The target is a phage protein from Cellvibrionaceae.

Target sequence: MANPTILIKEYNIIWEALAHYEKYLEQMSLSSSSEDEELIFDEKLQDIESARKTIQYGALNSYGVELK

Starting antibody Fv, with heavy (HC) and light (LC) chains each numbered sequentially: VH: QVQLPESGPRLVKPSETLSLTCSVSGESISNEGYRWTWIRQHPGKGLEWIGNILLEEFINYSPSLKTRLTISIDTSKNQFYLRLNSATAADTAVYYCARLYRIIMTFEKVEGDKDVWGQGTTVTVSS VL: DIVMTQSPLSLPVTPGEPASISCRSSQSLPDDDGYTLLDWYLQKPGQSPQLLIYLVSNRFSGVPDRFSGSGSGTYFTLKISRVEAEDVGVYYCMQLTQAPYTFGQGTKVEIK

Co-folded model of the target and the binder:
């Protein structure tokens, strides 16, 4: 089976969800009680940045849509 | 102020490669978010999408042309290219390069960003 | 591939009167909460195509109010409420919902 098509509304919802999760992780990193805990959240923030790029480029390539 | 002149040979012999250049002026082709596109128009007929390139690596080809078609980009020269191998008389057309419009989408609204087309260049495939 | 079929192919009009062009797709175009990637272009004589309408019904900046688009599923319409001499040319619908992106055959609008 071919890869499923991601709809415009799905791109948009995923984009917003990633933005919300990013804010949560930023708050958790700032309020962390140890360097080990802070590193865990900072690594997740790097993964979020990569995921936002993937979603953005997918929307642009499939539909010419820039998510904001 | 953005302009996309097409250039290349106007006459191509059958079986040879059709090669065109789109030169982008007035903005950097490395600006993100645009599909840099080739479209052609056969004599007395309508428009046909050929393919596009986004971000130097996301390339989409028309399936009917895919086996003969290469689209590429050179950001240092601010140009993108069309190569169509094994040309036939059926490839005779006006060729346009274009920056397809972009939709700017927030969760609640959309805005269209203007498309830009070249003036077109006629390529004839004939012996 | 999604085949786009326009009707009529030739449309002679009298200035000041309305005009209507239809576009049918060979399969339903997704309606993604009002986001259907169906566009209308005008190619005026001797010019490159220019975008008029995107997402079925959104007029592009600078397009006069007399142009309107509508439709869903497999049937879409471009209407010109009062045709002016500058509106002559070939009108194309285009679907961008999936590659290959495809155009209708074009509708030639001319003054009779």
């Amino acid at each position: 089976m071919a890869n499923p098509t991601i709809l415009i509304k799905e791109y948009n919802i995923i984009w917003e969800a990633l933005a919300h999760y990013e804010k949560y992780l930023e708050q958790m990193s700032l309020s962390s009680s140890s360097e080990d805990e802070e590193l865990i959240f900072d690594e997740k923030l790097q993964d979020i940045e990569s995921a936002r790029k993937t979603i953005q480029y997918g929307a642009l390539n499939s539909y010419g849509v820039e998510l904001k | 102020q953005v302009q996309l002149p097409e250039s290349g040979p106007r006459l191509v012999k059958p079986s040879e490669t059709l090669s065109l250049t789109c030169s982008v002026s007035g903005e950097s082709i490395s600006n993100e978010g645009y599909r840099w596109t080739w479209i052609r128009q056969h004599p007395g007929k309508g428009l046909e999408w050929i393919g596009n390139i986004l971000l130097e690596e996301f390339i989409n080809y028309s399936p009917s042309l895919k086996t003969r078609l290469t689209i590429s980009i050179d950001t240092s020269k601010n140009q993108f290219y069309l190569r169509l191998n094994s040309a036939t008389a059926a490839d005779t057309a006006v060729y346009y390069c274009a920056r397809l419009y972009r939709i700017i989408m927030t969760f609640e609204k959309v805005e269209g960003d203007k498309d830009v087309w070249g003036q077109g260049t006629t390529v004839t495939v004939s012996s | 591939d999604i085949v786009m079929t326009q009707s009529p192919l030739s449309l002679p009009v009298t200035p000041g009167e309305p005009a209507s062009i239809s576009c049918r797709s060979s399969q339903s175009l997704p309606d993604d909460d009002g986001y259907t990637l169906l566009d209308w272009y005008l190619q005026k004589p001797g010019q490159s195509p220019q975008l008029l309408i995107y997402l079925v019904s959104n007029r592009f900046s600078g397009v006069p109010d007399r142009f309107s688009g509508s439709g869903s599923g497999t049937y879409f319409t471009l209407k010109i409420s009062r045709v002016e001499a500058e509106d002559v040319g070939v009108y194309y619908c285009m679907q961008l919902t999936q590659a290959p992106y495809t155009f209708g055959q074009g509708t030639k609008v001319e003054i009779k």

Every structure and binding outcome here is a computed prediction, and nothing has been measured.

## Trial 1: HC 106

The mutation is valine in place of HC Thr106, a CDR-H3 residue lying against target Lys68. For this variant, the interface is predicted to bind about as well as before, so the starting design remains the incumbent. Valine meets the same lysine. The two side chains are similar in shape, which suggests that the threonine hydroxyl contributes little.

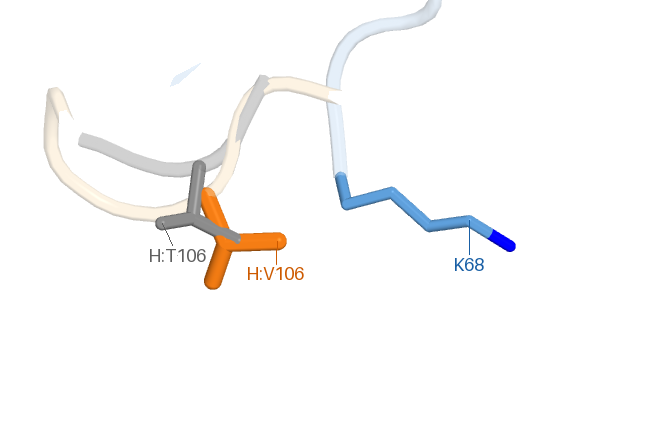
Valine in place of HC Thr106 beside target Lys68, with the old side chain gray, the new one orange and the target blue. Each close-up shows one of several predicted models, with close polar atoms joined by dashes; some don't hold up in repeat predictions, and the text doesn't count them.

## Trial 2: HC 54 and 60

In CDR-H2, phenylalanine goes in place of HC Leu54, which packs against target Leu60 and Asn61, and histidine in place of HC Asn60, which hydrogen-bonds to that Asn61. The binder's predicted hold on the target is weaker, and both mutations are dropped. The variant cannot be placed reliably on the target. Two rings may crowd this patch of helix, though either could be responsible.

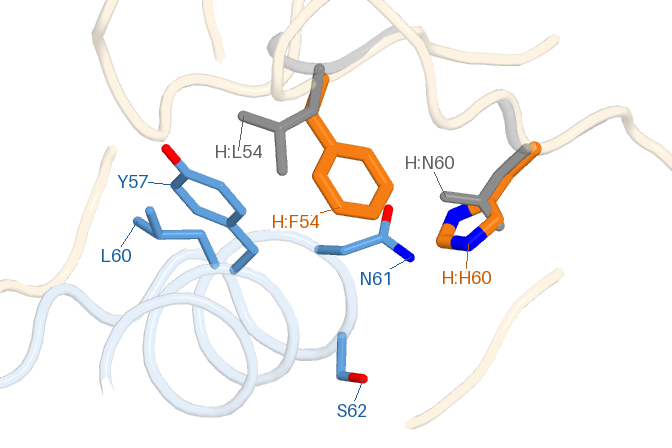
Phenylalanine at HC 54 and histidine at HC 60, overlaid on the earlier pose near target Tyr57, Leu60, Asn61 and Ser62.

## Trial 3: HC 101

Lysine goes in place of HC Tyr101, a CDR-H3 residue with no consistent target contact. The variant is predicted to engage the target more strongly and becomes the incumbent. The lysine only grazes target Gly64, but HC Glu32 gains a hydrogen bond to target Tyr57, and HC Arg35 settles against target Asn61. The benefit is probably indirect, perhaps because removing the ring lets neighboring loops sit closer.

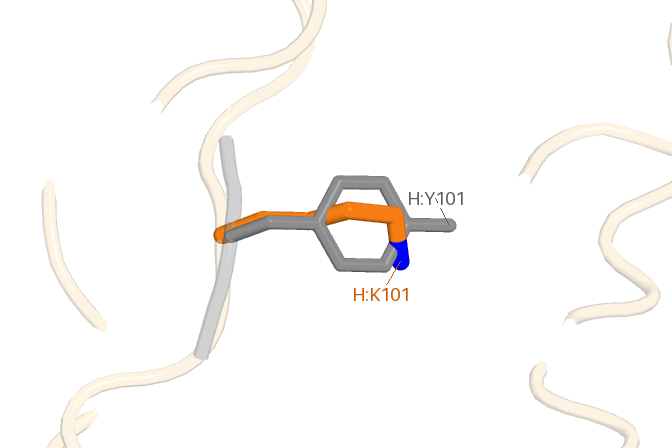
Lysine in place of HC Tyr101, with no target residue near enough to draw.

## Trial 4: HC 105 and 107

Leucine goes in place of HC Met105, which rests on target Ile8 and Val65, and glycine in place of HC Phe107, which has no lasting contact in the incumbent. Predicted binding improves, and both mutations are carried forward.

Leucine packs against target Asn12 and Val65, with backbone hydrogen bonds to target Glu66 and Lys68. The glycine backbone bonds to target Asn12, while HC Ile104 loses its packing on target Glu66. Glycine's flexibility may let CDR-H3 approach the helix, but the two contributions cannot be separated.

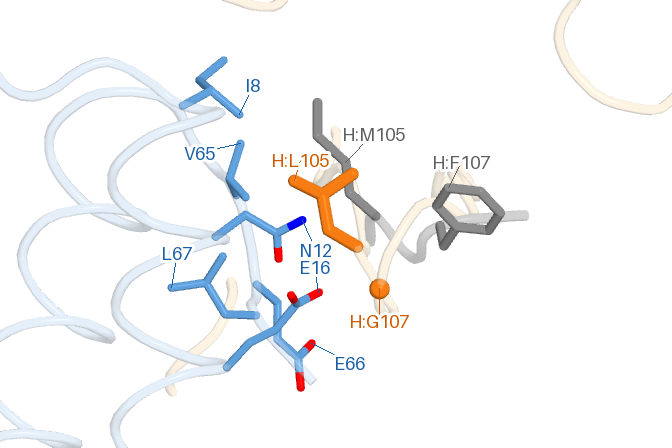
Leucine at HC 105 and glycine at HC 107, with target Ile8, Asn12, Glu16 and Val65 to Leu67.

## Trial 5: HC 57, 58 and 107, LC 96

Lysine goes in place of HC Glu57, which has no regular contact, and histidine in place of HC Phe58, which covers target Tyr57 and Asn61. With them come asparagine in place of HC Gly107, the backbone partner of target Asn12, and glutamine in place of LC Leu96, which brushes target Ser62.

The interface is predicted to bind far worse, and the incumbent stays. No dependable pose emerges. Losing the hydrophobic phenyl ring or the glycine's flexibility could matter, but no single mutation can be blamed.

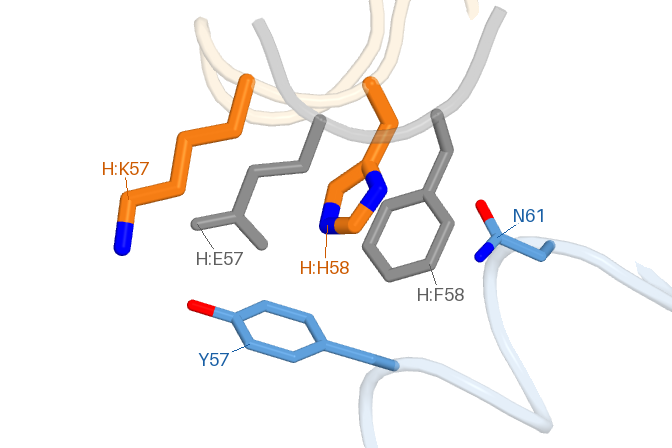
Lysine at HC 57 and histidine at HC 58, with target Tyr57 and Asn61.

## Trial 6: HC 102 and 105, LC 31 and 99

Lysine goes in place of HC Arg102, which packs on target Leu60 and forms a salt bridge with target Glu66. Methionine returns in place of HC Leu105, the neighbor of target Asn12 and Val65. Glutamate goes in place of LC Asp31 and phenylalanine in place of LC Ala99, neither of which had a stable contact. The predicted hold is stronger, and this variant becomes the incumbent.

Lysine preserves the packing and salt bridge, while methionine adds target Ile8. The glutamate packs on target Leu7 and Ile8 and hydrogen-bonds to the backbone of Ile8 and Lys9, while the phenylalanine just reaches target Asn61 and Ser62. Elsewhere, HC Arg35 meets target Gly64, HC Ile104 regains target Glu66, and HC Glu32 loses its bond to target Tyr57. The longer reach of glutamate and methionine plausibly helps, though neither is tested alone.

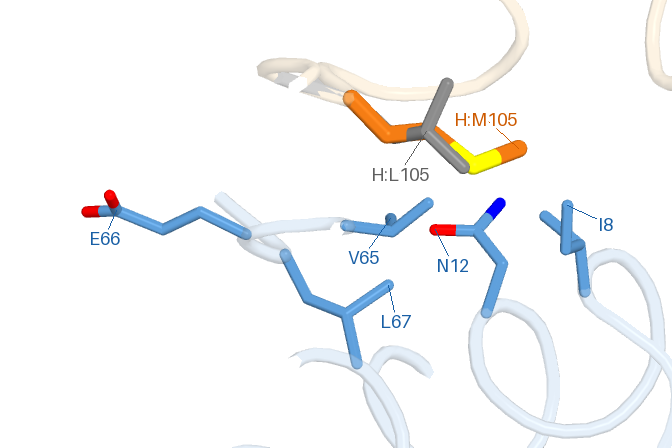
Methionine in place of HC Leu105, with target Ile8, Asn12 and Val65 to Leu67.

## Trial 7: HC 35, 55 and 105, LC 101

Methionine goes in place of HC Arg35, which lies on target Gly64, and tyrosine in place of HC Leu55, which lies on target Tyr57. Histidine goes in place of HC Met105, nestled among target Ile8, Asn12 and Val65, and threonine in place of LC Tyr101, which skims target Asn61 and Ser62.

The variant is predicted to engage far less strongly and is discarded. Its position on the target is uncertain. A rigid, polar histidine may suit the largely nonpolar site at HC 105 poorly, although the other mutations are also candidates.

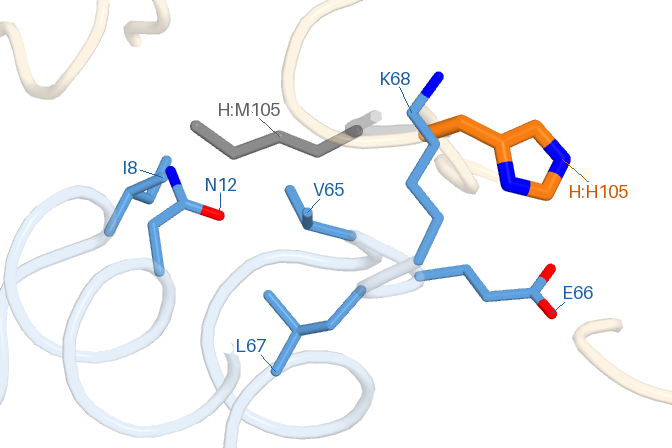
Histidine in place of HC Met105, with target Ile8, Asn12 and Val65 to Lys68.

## Trial 8: LC 96

Phenylalanine goes in place of LC Leu96, a CDR-L3 residue in light contact with target Ser62 and Tyr63. Predicted binding deteriorates, leaving the incumbent in place.

The ring packs on target Tyr63, and LC Asp32 picks up target Leu7 and Ile8. However, HC Ile104 loses its packing on target Glu66, and HC Met105 and Gly107 lose target Asn12. The extra bulk may shift the target, buying local contact at the expense of CDR-H3.

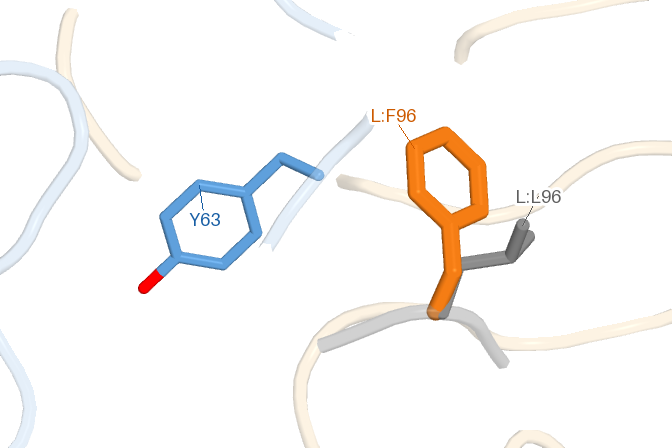
Phenylalanine in place of LC Leu96 beside target Tyr63.

## Trial 9: HC 103 and 112, LC 30 and 37

Leucine goes in place of HC Ile103, which packs on target Val65 and pairs its backbone with target Gly64 and Glu66. Alanine goes in place of HC Gly112, which has no persistent contact. Glycine goes in place of LC Pro30, which grazes target Leu7, and valine in place of LC Leu37, which packs on target Ile8 and Tyr63. The predicted interface binds about equally well, so the incumbent stays.

Leucine keeps the isoleucine's contacts, the alanine and glycine make no steady ones, and the shorter valine scarcely reaches its partners. LC Glu31 loses contacts with target Leu7 and Ile8, while LC Tyr101 gains a hydrogen bond to the backbone of target Asn61. These changes may offset one another.

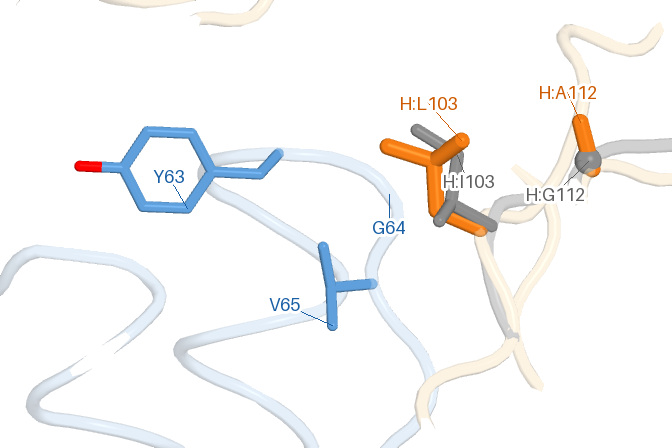
Leucine at HC 103 and alanine at HC 112, with target Tyr63, Gly64 and Val65.

## Trial 10: HC 103, LC 96

Leucine in place of HC Ile103, beside target Val65, is combined with phenylalanine in place of LC Leu96, near target Ser62 and Tyr63. The modelled hold is weaker, and neither is kept.

Leucine retains its contacts and the ring again meets target Tyr63. But HC Ile104 loses target Glu66, and HC Met105 loses both target Asn12 and its backbone bond to Glu66. This resembles the CDR-H3 disturbance seen with the phenylalanine alone.

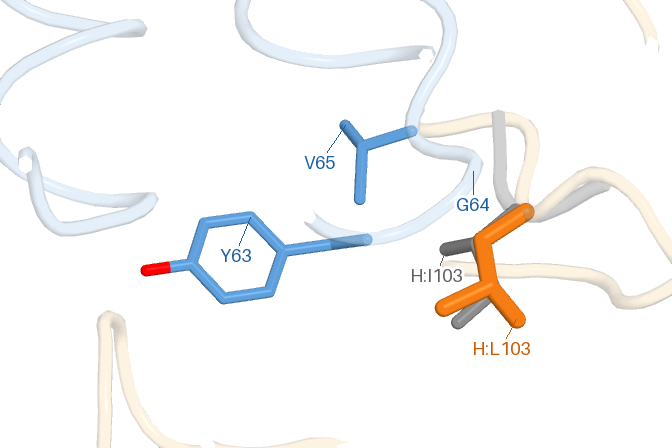
Leucine in place of HC Ile103, with target Tyr63, Gly64 and Val65.

## Trial 11: HC 55 and 60, LC 31 and 97

Tyrosine goes in place of HC Leu55, against target Tyr57, and valine in place of HC Asn60, the hydrogen-bond partner of target Asn61. Aspartate goes in place of LC Glu31, which holds target Leu7 to Lys9, and methionine in place of LC Thr97, which brushes target Tyr63. The variant is predicted to engage less strongly and is set aside.

Tyrosine and methionine keep their predecessors' contacts. Valine cannot supply the side-chain hydrogen bond, and aspartate loses hold of the target, although LC Asp32 takes over the backbone bonds to target Ile8 and Lys9. Either loss could contribute.

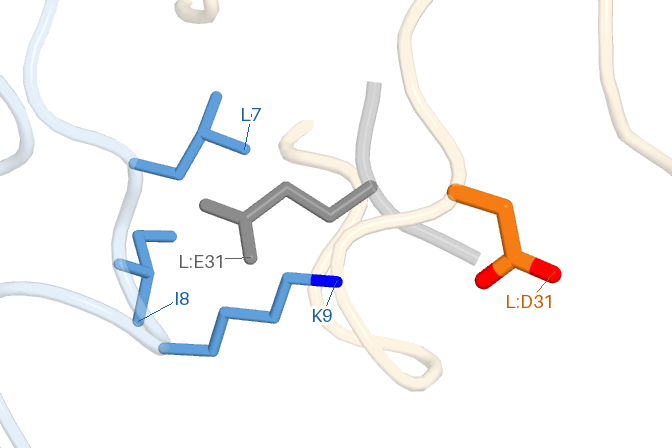
Aspartate in place of LC Glu31, with target Leu7, Ile8 and Lys9.

## Trial 12: LC 96 and 99

Phenylalanine goes in place of LC Leu96 and tyrosine in place of LC Phe99, both lightly touching the target stretch from Asn61 to Tyr63. Predicted binding declines, and the incumbent stands.

Tyrosine packs on target Asn61 and hydrogen-bonds to its backbone, while phenylalanine meets target Tyr63. Yet HC Ile104 and Met105 suffer the same losses as in trial 10. The ring at LC 96 is the likelier cause, since it lowers predicted binding by itself.

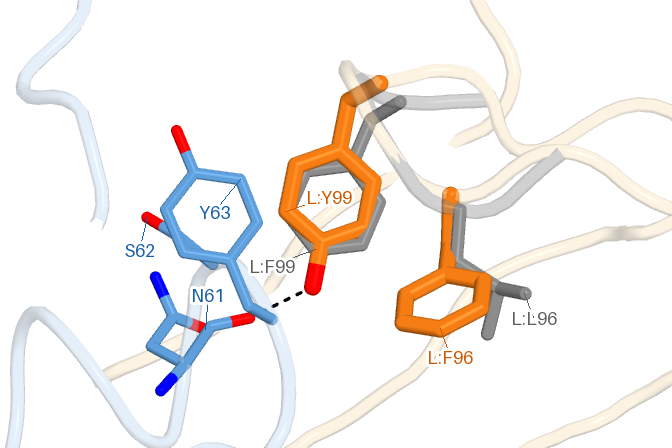
Phenylalanine at LC 96 and tyrosine at LC 99, with target Asn61, Ser62 and Tyr63.

## Trial 13: HC 58 and 103

Tyrosine goes in place of HC Phe58, which covers target Tyr57 and Asn61, and leucine in place of HC Ile103, next to target Val65. The interface is predicted to bind worse, so both are dropped.

Each new residue keeps the old contacts, but HC Ile104 loses target Glu66, HC Gly107 its bond to target Asn12, and LC Glu31 its packing on target Leu7. These losses suggest a change in seating that cannot be assigned to either mutation here.

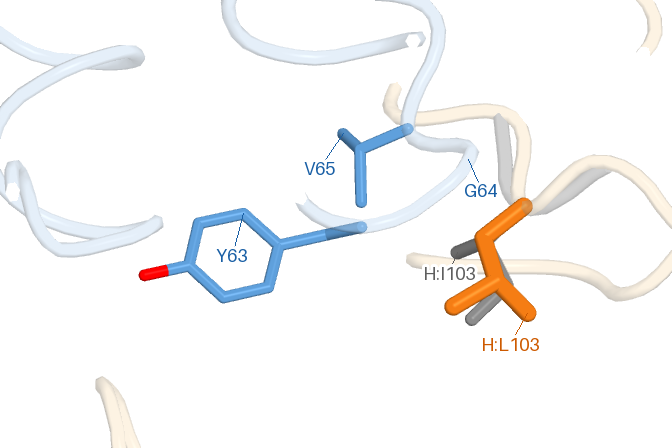
Leucine in place of HC Ile103 beside target Tyr63 to Val65.

## Trial 14: HC 58, LC 35, 99 and 101

Alanine goes in place of HC Phe58, over target Tyr57 and Asn61, and valine in place of LC Tyr35, over target Ile8 and Lys9. Leucine goes in place of LC Phe99 and phenylalanine in place of LC Tyr101, both at the edge of target Asn61 and Ser62.

The predicted hold is far weaker, and the incumbent remains. No trustworthy pose is found. Stripping aromatic rings from separate patches probably removes too much packing surface, though their individual shares are unknown.

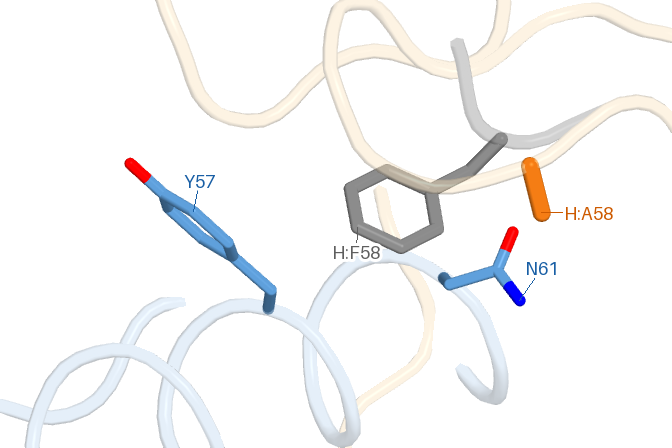
Alanine in place of HC Phe58, overlaid on the earlier pose with target Tyr57 and Asn61.

## Trial 15: HC 103, LC 60

Leucine in place of HC Ile103, against target Val65, comes with tyrosine in place of LC Phe60, a CDR-L2 residue without a consistent contact. The variant is predicted to engage less strongly and is not adopted.

The tyrosine finds no partner, and leucine keeps its local contacts. HC Gly107 loses target Asn12, and LC Glu31 gives up contacts with target Leu7 and Ile8 to LC Asp32. Being at the interface, leucine is the likelier cause.

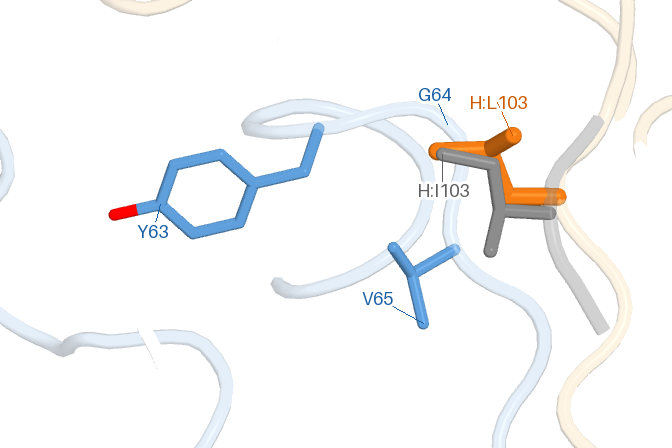
Leucine in place of HC Ile103 near target Tyr63, Gly64 and Val65.

## Trial 16: HC 103

The sole mutation is leucine in place of HC Ile103, whose backbone pairs with target Gly64 and Glu66 and whose side chain meets Val65. Predicted binding deteriorates, and the incumbent is retained.

Those contacts survive, and LC Asp32 gains target Leu7 and Ile8, but the losses at HC Ile104, HC Gly107 and LC Glu31 repeat those of trial 13. Isoleucine's β-branch favors an extended backbone and may help align the loop. That cost is apparently modest enough for other mutations to mask it in trial 9.

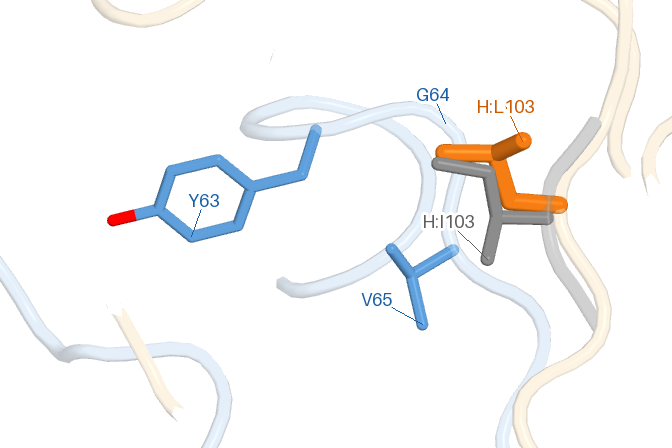
Leucine in place of HC Ile103, shown with target Tyr63 to Val65.

## The overall best design

The trial 6 design is the best overall, with a confidently modelled interface and far better predicted binding than the start. It carries HC Lys101, Lys102 and Gly107, and LC Glu31 and Phe99.

Final sequence: VH: QVQLPESGPRLVKPSETLSLTCSVSGESISNEGYRWTWIRQHPGKGLEWIGNILLEEFINYSPSLKTRLTISIDTSKNQFYLRLNSATAADTAVYYCARLKKIIMTGEKVEGDKDVWGQGTTVTVSS VL: DIVMTQSPLSLPVTPGEPASISCRSSQSLPEDDGYTLLDWYLQKPGQSPQLLIYLVSNRFSGVPDRFSGSGSGTYFTLKISRVEAEDVGVYYCMQLTQFPYTFGQGTKVEIK

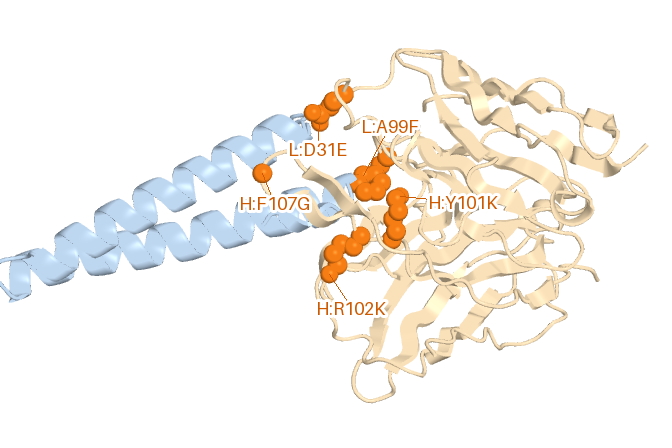
The final complex, with the target pale blue, the binder pale orange and the side chains that differ from the start as orange spheres.

The predictions favor a CDR-H3 that runs along target Gly64 to Lys68, pairing backbone to backbone through HC 103 and 105. They favor a positive charge at HC 102 for target Glu66, isoleucine at HC 103, and a flexible hydrophobic residue at HC 105 among target Ile8, Asn12 and Val65. Lysine is preferred to tyrosine at HC 101. Glycine at HC 107 accompanies a backbone bond to target Asn12, while HC 106 accepts threonine or valine.

On one flank, the favored design covers target Tyr57, Leu60 and Asn61 with hydrophobic HC Leu54, Leu55 and Phe58, and HC Asn60 supplies a hydrogen bond. On the other, LC Glu31 reaches the backbone of target Ile8 and Lys9, while LC Tyr35 and Leu37 pack around Ile8.

The clearest mutations to avoid are phenylalanine at LC 96 and leucine at HC 103, each predicted to weaken binding on its own. Combinations that remove the phenyl ring at HC 58 or replace HC Asn60 also fare poorly. Throughout, an added contact tends not to pay when CDR-H3 loses some of its own.